# Antibody contacts on a CGNR zinc finger protein

The target is a CGNR zinc finger domain-containing protein from Rhodoferax sp., possibly just one domain of it. The site is mostly helical, with neighbouring loops, and mixes charged and nonpolar side chains. The binder is an antibody Fv.

Target sequence: MPTLETAGDLGHLGHLQQFVNTWSIPNDTRVVTDVLPGLLGDSAAWNALFPFALGAQDSHAAMLRLRDDLRATIADPSCLQGTLNAWLQKAALGMAVKVQDGLPVLHTTNPRHSAQGAILVIAMEAIGRGDWVRLKCCADCQWCFFDSSKNRSKRWCGMSKGGPEGRACGTIAKVRSFRERQKGA

Starting Fv: VH: EVKLVESGGGLVQPGGSLRLSCATSGFTFSSYHMAWVRQPPGKALEWLAFIYSGSPSSTTDYSASVKGRFTISRDNSQSILYLQMNTLRAEDSATYYCARVKTGGFELDYWGQGTLVTVSA VL: QVLMTQTPLSLPVSLGDQASISCRSSQSVSLGDVLSYLEWYLQKPGQSPKLLIYKASNRDSGVPDRFSGSGSGTDFTLKISRVEAEDLGVYYCFQTYELPFTFGGGTKLEIK

Backbone model:
């Protein structure tokens, strides 16, 4: 369901979403899964998912830290300014003007050509378009999804059953609320 | 409950080798990065190595003091972490701990009881 | 490589005292002076280390609120507001900002 809601023309924001979802809690297992270390050590697999290469400054530790810090800002928007500005400072991004269809467009650049920088360019461009606020973590499984709803009010990714033991995320939250009321009663 | 148990320590001569094991239970081992940390008697803790989670192969990082001599590895099917120690020196004498890395960070949230390695001529 | 220097090496206290332990790094272990990748561990006598504080100021689950961490950049402090017998042992700071990750030399909290 998250892929259905992110299907269509998300452009490079889809790559950011894929990056932060390298850490996940799949509905069919309910076990934390982190595939980012494997991707960082396998350039063919990395290049199959992302249009930007790993550079010398993109150590395993740095990339895991970036992924975790981005997830934190998506989960708690009050952290955005401090966390994201700290990363922007480290990445040393630039600014440039492009002409697109005869119009000047302000463009964030990545002069170090790092994967960290490329991911941060995507984040900056999403903020500039007003799209960042629609990127959310599911209240149940923590999957990061794009909320295309009119009022930006979705709380769950809408992920349905991923196998015989899988469940939709909204259903799991309702069962927990029921159980908590049973304990309190 | 999360449990980590080191074994394989003992007395060894300089230049020798040992393999340490860390048997784990109570968590999905393959989902966690793992670490080795040592402590010489009466001295500070020293981080030695990380092995990252990751299905087809696990990436590793080492401290300068052991790189090239020690090899961290894991068997996800048996839930066991290993440290192969070659070309041992007197300064490698220490209690060796395995530790689990908390998801979403690099903090070491669970530690084993340690196994003593003594390298003496 | 980041050198972590702890002071004091030994801190004798009476039960109920406030204790303050310092950790200084040879270079910043903070991103933008806001995100500090600095942890505190306690090793009680005869035991393995246990995580107390992560990201300089966040207590791990189950850690009493008499423990507090502060600081950024190169200078960090762990405070214990009222020392109890269970707090005795050796405290280590640990940076995870830059490989190789490094511990401080330790501070022994003991009864004077």
């Amino acid at each position: 369901m998250p892929t259905l809601e992110t299907a269509g023309d998300l452009g490079h924001l889809g790559h950011l979403q894929q990056f932060v979802n390298t850490w996940s809690i799949p509905n069919d297992t309910r076990v934390v899964t982190d595939v980012l270390p494997g991707l960082l050590g396998d350039s063919a697999a990395w290049n199959a998912l992302f249009p930007f290469a790993l550079g010398a400054q993109d150590s395993h530790a740095a990339m895991l830290r970036l992924r975790d810090d981005l997830r934190a800002t998506i989960a708690d928007p009050s952290c955005l300014q401090g966390t994201l500005n700290a990363w922007l400072q480290k990445a040393a991004l630039g600014m440039a003007v492009k002409v697109q269809d005869g119009l000047p467009v302000l463009h964030t650049t990545n002069p170090r050509h790092s994967a960290q920088g490329a991911i941060l360019v995507i984040a900056m461009e999403a903020i500039g378009r007003g799209d960042w606020v629609r990127l959310k973590c599911c209240a149940d499984c923590q999957w990061c999804f794009f909320d295309s709803s009119k009022n930006r009010s979705k709380r769950w990714c809408g992920m349905s059953k991923g196998g015989p033991e899988g469940r939709a995320c909204g259903t799991i939250a309702k069962v927990r609320s029921f159980r908590e009321r049973q304990k309190g009663a | 409950e999360v449990k980590l148990v080191e074994s394989g320590g003992g007395l060894v001569q300089p230049g020798g080798s040992l393999r340490l094991s860390c048997a784990t239970s109570g968590f999905t081992f393959s989902s966690y990065h793992m670490a080795w940390v040592r402590q010489p008697p009466g001295k500070a803790l020293e981080w030695l190595a990380f092995i990252y989670s990751g299905s087809p192969s696990s990436t590793t990082d080492y401290s300068a003091s052991v790189k090239g001599r020690f090899t961290i590895s894991r068997d996800n099917s048996q839930s066991i972490l290993y440290l192969q120690m070659n070309t041992l020196r007197a300064e490698d004498s220490a209690t060796y701990y395995c530790a689990r890395v908390k998801t979403g960070g690099f903090e070491l949230d669970y530690w084993g009881q340690g196994t003593l390695v003594t390298v003496s001529a | 490589q980041v050198l972590m220097t702890q002071t004091p090496l030994s801190l004798p206290v009476s039960l109920g005292d406030q204790a303050s332990i310092s950790c200084r790094s040879s270079q910043s272990v903070s991103l933008g002076d806001v995100l500090s990748y600095l942890e505190w561990y306690l090793q009680k006598p005869g035991q393995s280390p246990k995580l107390l504080i992560y990201k300089a100021s966040n207590r791990d689950s189950g850690v009493p609120d008499r423990f507090s961490g502060s600081g950024s950049g190169t200078d960090f402090t762990l405070k214990i507001s009222r020392v109890e017998a269970e707090d005795l042992g050796v405290y280590y700071c640990f940076q995870t900002y830059e490989l190789p990750f490094t511990f401080g030399g330790g501070t022994k909290l003991e009864i004077k």

Nothing here was tested experimentally: all structures and effects on binding are computed predictions. Heavy and light chain residues carry the prefixes H: and L:, target residues carry none, and numbering runs sequentially along each chain. Each mutant is compared with the parent sequence, meaning the best design up to that point.

At the outset, CDR-H1 and CDR-H2 face the target from V31 to P37, with CDR-H2 also reaching H60 and L64. CDR-H3 and CDR-L3 meet the helix bearing R65, while CDR-L1 extends to the helix from G82 to K90.

## The flanks and the R65 helix

The mutant H:H33→Y + H:T59→E + L:L31→V ranks far lower than the parent sequence. In the parent, H:H33 grazes D34, P37 and L64, H:T59 hydrogen-bonds to H60, and L:L31 packs against A86, W87 and K90. The mutant cannot be placed reliably on the target, so its contacts are unknown and no single substitution can be blamed.

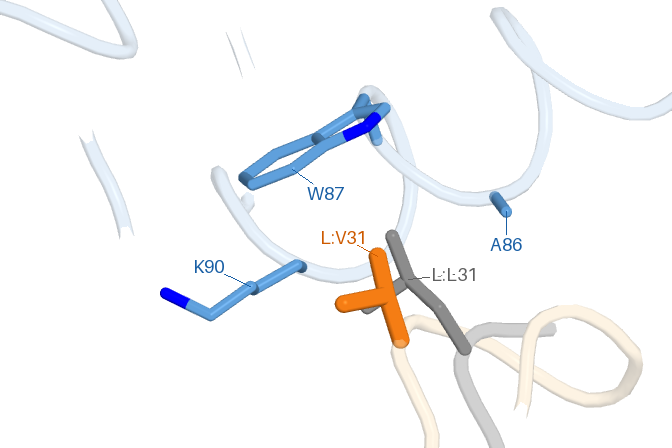
L:L31→V beside A86, W87 and K90, with the old side chain gray, the new one orange and target residues blue. Dashes in these pictures mark polar contacts in a single prediction; the discussion ignores those that don't recur across predictions.

L:T96→E, in CDR-L3, scores level with the parent. Threonine hydrogen-bonds to R65 through both backbone and side chain, whereas glutamate keeps only the backbone bond and forms no salt bridge. The L:K55–D69 salt bridge and H:T103 packing on V32 also disappear. Placing an acid near an arginine does not guarantee an ion pair.

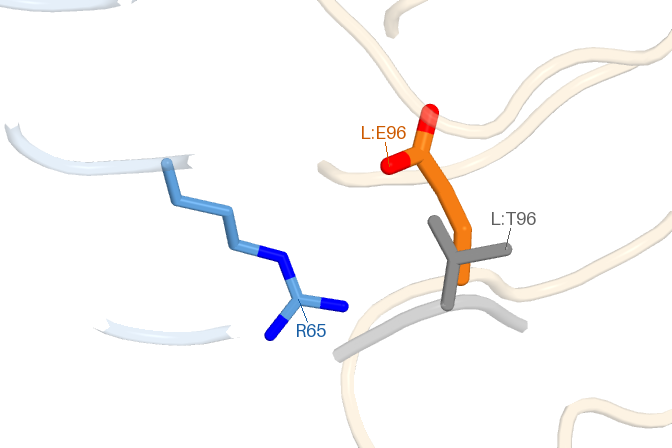
L:T96→E next to R65.

## The heavy-chain loops and their neighbours

For H:G104→L, the predicted effect is positive. The CDR-H3 glycine hardly reaches W23 and D68, but leucine packs against both. Covering the tryptophan with a nonpolar side chain plausibly outweighs the loss of H:T103 packing on V32. This mutant becomes the parent sequence.

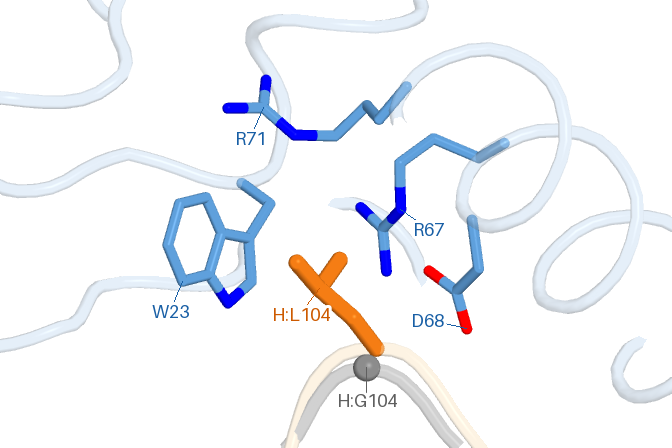
H:G104→L among W23, R67, D68 and R71.

H:S53→T leaves the ranking essentially unchanged. Serine sits at the edge of D34 and P37, and threonine gains a hydrogen bond to the D34 backbone. Such a bond may merely replace one with water. The substitution is not kept at this stage.

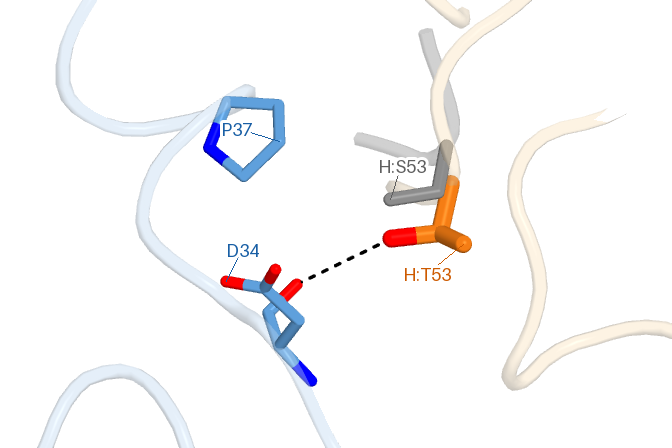
H:S53→T near D34 and P37.

H:H33→S + H:L104→N is inferior by the score. Serine gives up the histidine's light contact with P37 and L64. Asparagine still packs on W23 and D68 and even adds a hydrogen bond to W23. The cost could come from shortening H:33, from putting a polar amide in place of leucine, or from both.

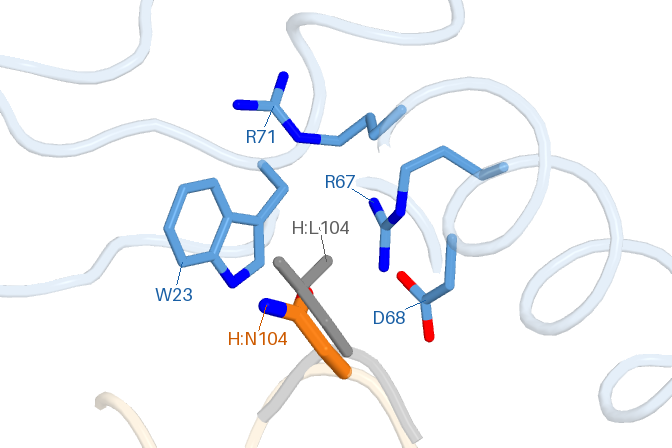
H:L104→N with W23, R67, D68 and R71.

H:G105→R + L:T96→M scores below the parent. The glycine's backbone hydrogen bond to D68 is lost, and arginine only brushes that aspartate. Methionine retains just the backbone bond to R65, and H:F106 stops packing there. New contacts appear, including hydrogen bonds from H:T103 to W23 and from the L:Y97 backbone to R65, but apparently do not compensate. Since L:T96→E lost the same side-chain bond harmlessly, the glycine replacement is the likelier cause, though it is not isolated.

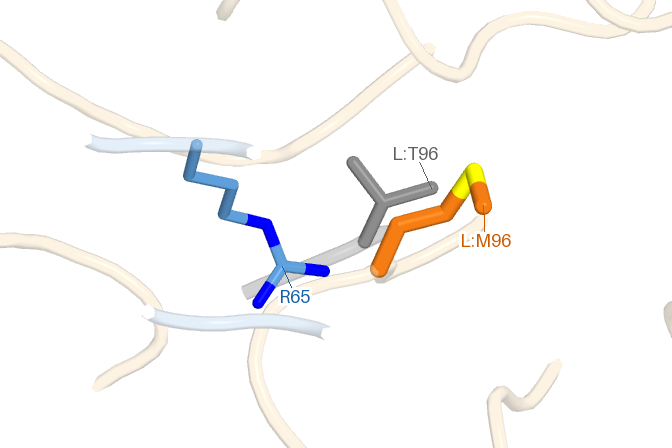
L:T96→M beside R65.

H:S53→T + H:T103→N + L:L99→D ranks higher, and all three are carried forward. Their own contacts explain little: H:53 stays marginal to D34 and P37, H:103 stays marginal to W23 and V32, and L:99 loses its faint contact with A61. Elsewhere, H:H33 now hydrogen-bonds to D34, H:T59 packs on P37, and framework residue H:D61 hydrogen-bonds to H60. This suggests that the heavy chain settles differently against the target.

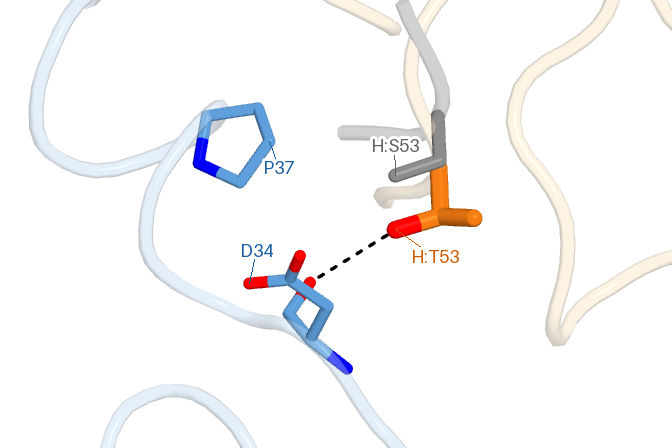
H:S53→T alongside D34 and P37.

## From the H60 region to the W87 helix

With H:T59→Q + L:Y37→W, the predicted effect is neutral. Glutamine trades threonine's packing and backbone bond at P37 for packing on G41 and a hydrogen bond to H60. Tryptophan stays against R65 and reaches W87, but loses the bond that tyrosine makes to D69. These exchanges may roughly cancel, and the parent stands.

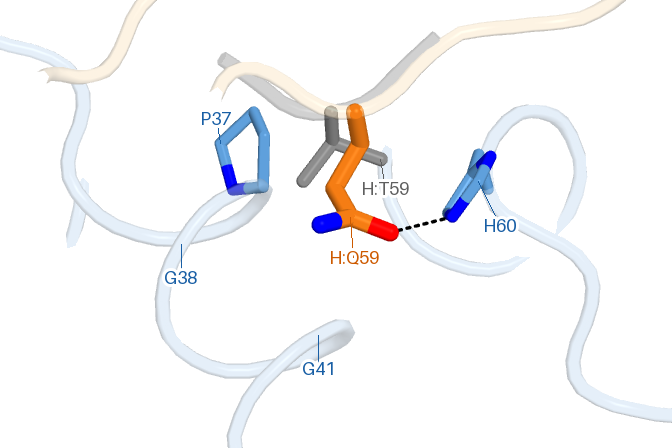
H:T59→Q amid P37, G38, G41 and H60.

H:S55→Y + H:N103→L ranks alongside the parent and is not adopted. Neither serine nor tyrosine at H:55 makes lasting contact with the target. Leucine at H:103 packs on V32, which asparagine only skims, but L:L35 loses its packing on A86.

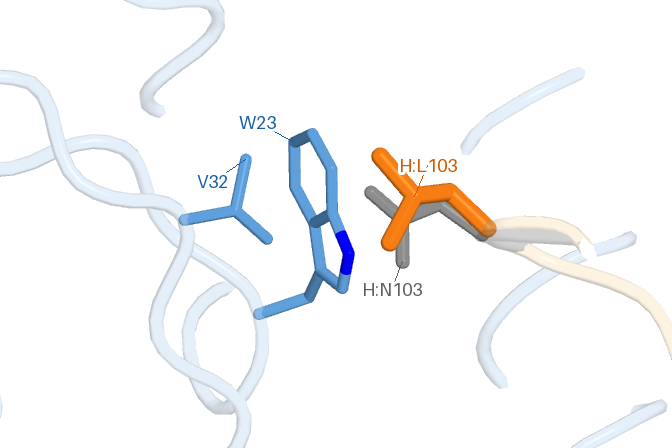
H:N103→L near W23 and V32.

The predicted effect of H:T53→W + L:F101→Y is negative. Tryptophan turns a slight contact with D34 into packing, while tyrosine loosens the phenylalanine's contact with A61. The H:D61–H60 hydrogen bond also goes. Either a bulky ring beside D34 or an added hydroxyl near nonpolar A61 could be responsible.

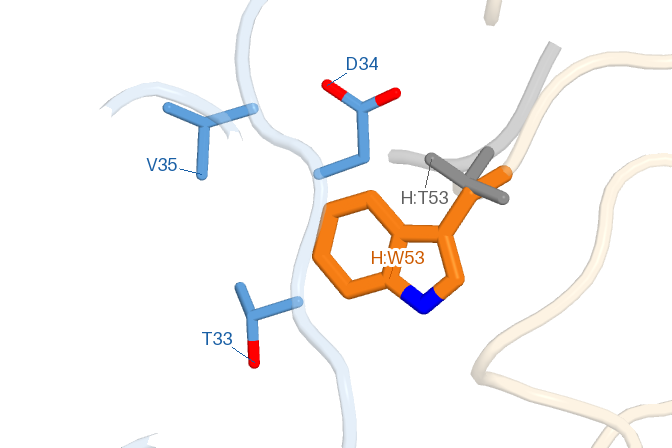
H:T53→W with T33, D34 and V35.

H:T53→I, made alone, also ranks lower. Isoleucine packs on V32, T33 and D34, more than threonine does. However, the H:T59 bond to the P37 backbone, the H:D61–H60 bond and L:F101 packing on A61 all vanish. As with tryptophan, a larger, less polar side chain here may shift the binder enough to break contacts farther away.

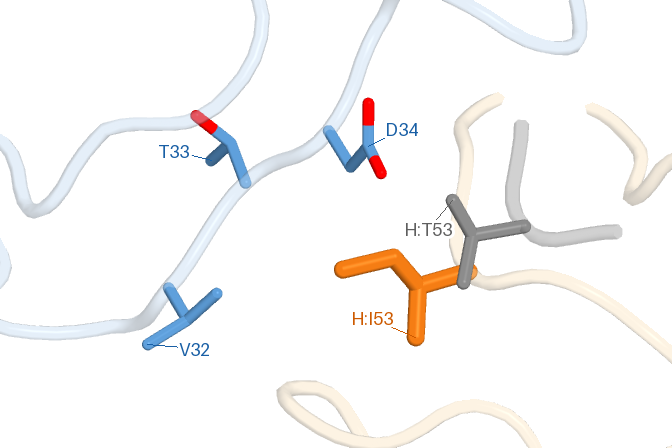
H:T53→I against V32, T33 and D34.

## CDR-L1, CDR-H3 and CDR-L3 on the helices

H:G105→L + L:L31→T + L:Y37→W scores far below the parent. These positions had supplied the backbone bond to D68, the packing on A86, W87 and K90, and the hydrogen bond to D69. No dependable binding arrangement emerges for the mutant. L:Y37→W was tolerated in another combination, so suspicion falls more on the other two substitutions.

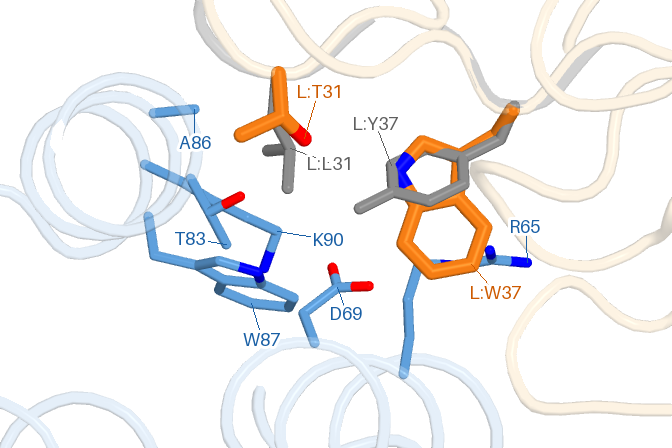
L:L31→T + L:Y37→W, overlaid on the parent's pose, with R65, D69, T83, A86, W87 and K90.

L:L31→W + L:L35→T is greatly inferior by the score. Tryptophan contacts the same A86, W87 and K90 as leucine, but threonine leaves T83 and A86. The H:H33–D34 and H:G105–D68 hydrogen bonds and the L:K55–D69 salt bridge are lost too. Such widespread losses suggest that the two leucines help position the whole Fv, although their separate roles remain unresolved.

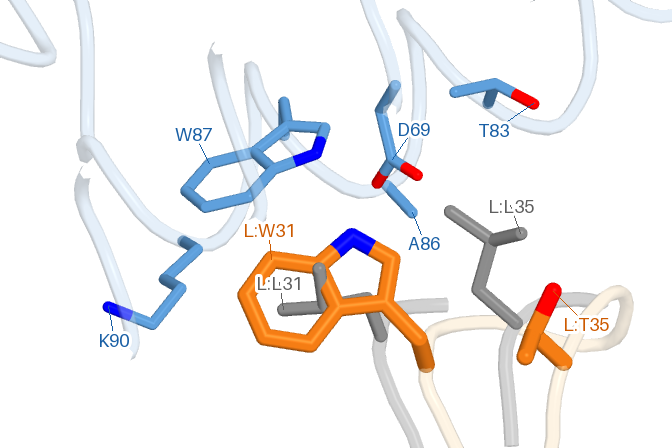
L:L31→W + L:L35→T with D69, T83, A86, W87 and K90.

H:S58→T + H:F106→L scores above the parent and replaces it. H:58 has no stable target contact before or after. Leucine at H:106 keeps the phenylalanine's packing on A61 and R65 but gives up L64, while H:H33 gains packing on P37. A smaller hydrophobe may allow a closer fit nearby, though an indirect contribution from H:T58 cannot be excluded.

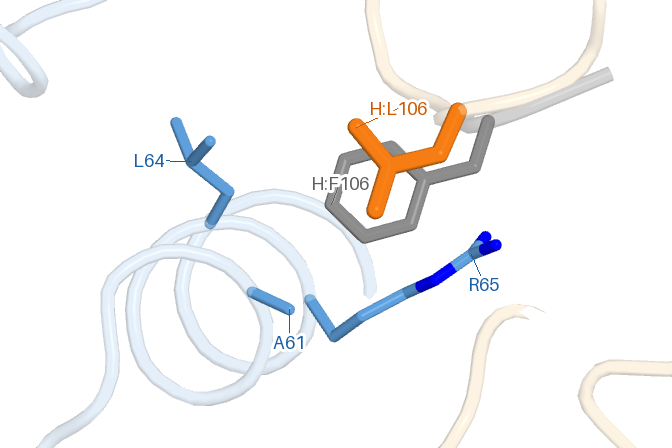
H:F106→L beside A61, L64 and R65.

L:Y97→Q makes no appreciable difference to the ranking and is not retained. Tyrosine and glutamine both just graze K90, consistent with a side chain that adds little to the interface.

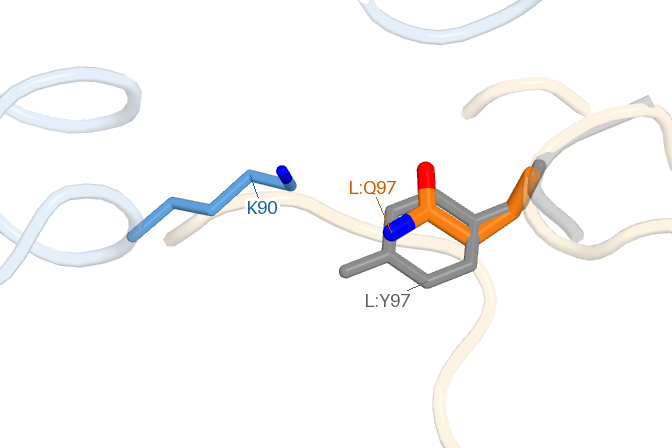
L:Y97→Q near K90.

## The assembled interface

The best design overall carries H:S53→T + H:S58→T + H:T103→N + H:G104→L + H:F106→L + L:L99→D. It ranks far higher than the starting Fv, and its interface is predicted with confidence.

Final Fv: VH: EVKLVESGGGLVQPGGSLRLSCATSGFTFSSYHMAWVRQPPGKALEWLAFIYTGSPSTTTDYSASVKGRFTISRDNSQSILYLQMNTLRAEDSATYYCARVKNLGLELDYWGQGTLVTVSA VL: QVLMTQTPLSLPVSLGDQASISCRSSQSVSLGDVLSYLEWYLQKPGQSPKLLIYKASNRDSGVPDRFSGSGSGTDFTLKISRVEAEDLGVYYCFQTYEDPFTFGGGTKLEIK

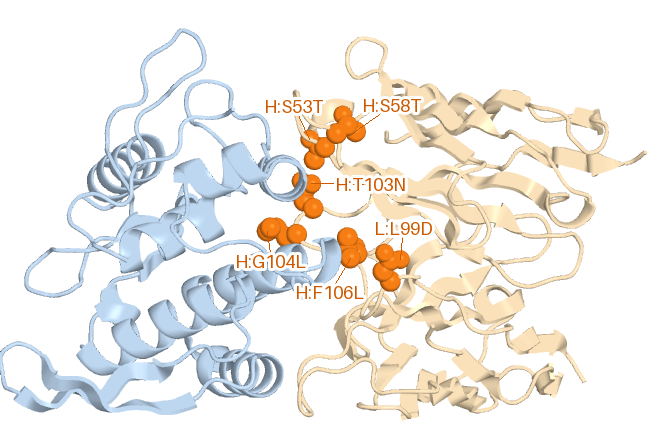
The whole final complex, with the target pale blue, the binder pale orange and side chains that differ from the start as orange spheres.

The predictions favor moderately sized hydrophobic side chains at the main packing sites. Leucine at H:104, against W23 and D68, is the only gain traced to a single substitution. The preferred design also has leucine at H:106 against A61 and R65, L:L31 and L:L35 on the helix from T83 to K90, H:Y52 across P37, H60 and L64, and L:F101 on A61.

Polar partners complete the modelled interface. R65 pairs with L:E39 and L:T96, D69 with L:K55 and L:Y37, and D68 with the H:G105 backbone. On the heavy-chain flank, H:H33 bonds to D34, H:D61 to H60, and H:S31 and H:T59 to the target backbone at V32 and P37.

The predictions argue against large nonpolar residues at H:53, where small serine or threonine fits. They also favor leaving H:H33, H:G105 and the CDR-L1 leucines in place, although that evidence comes only from combined substitutions. An extra local contact is not enough: the designs that rank higher keep the surrounding network largely intact.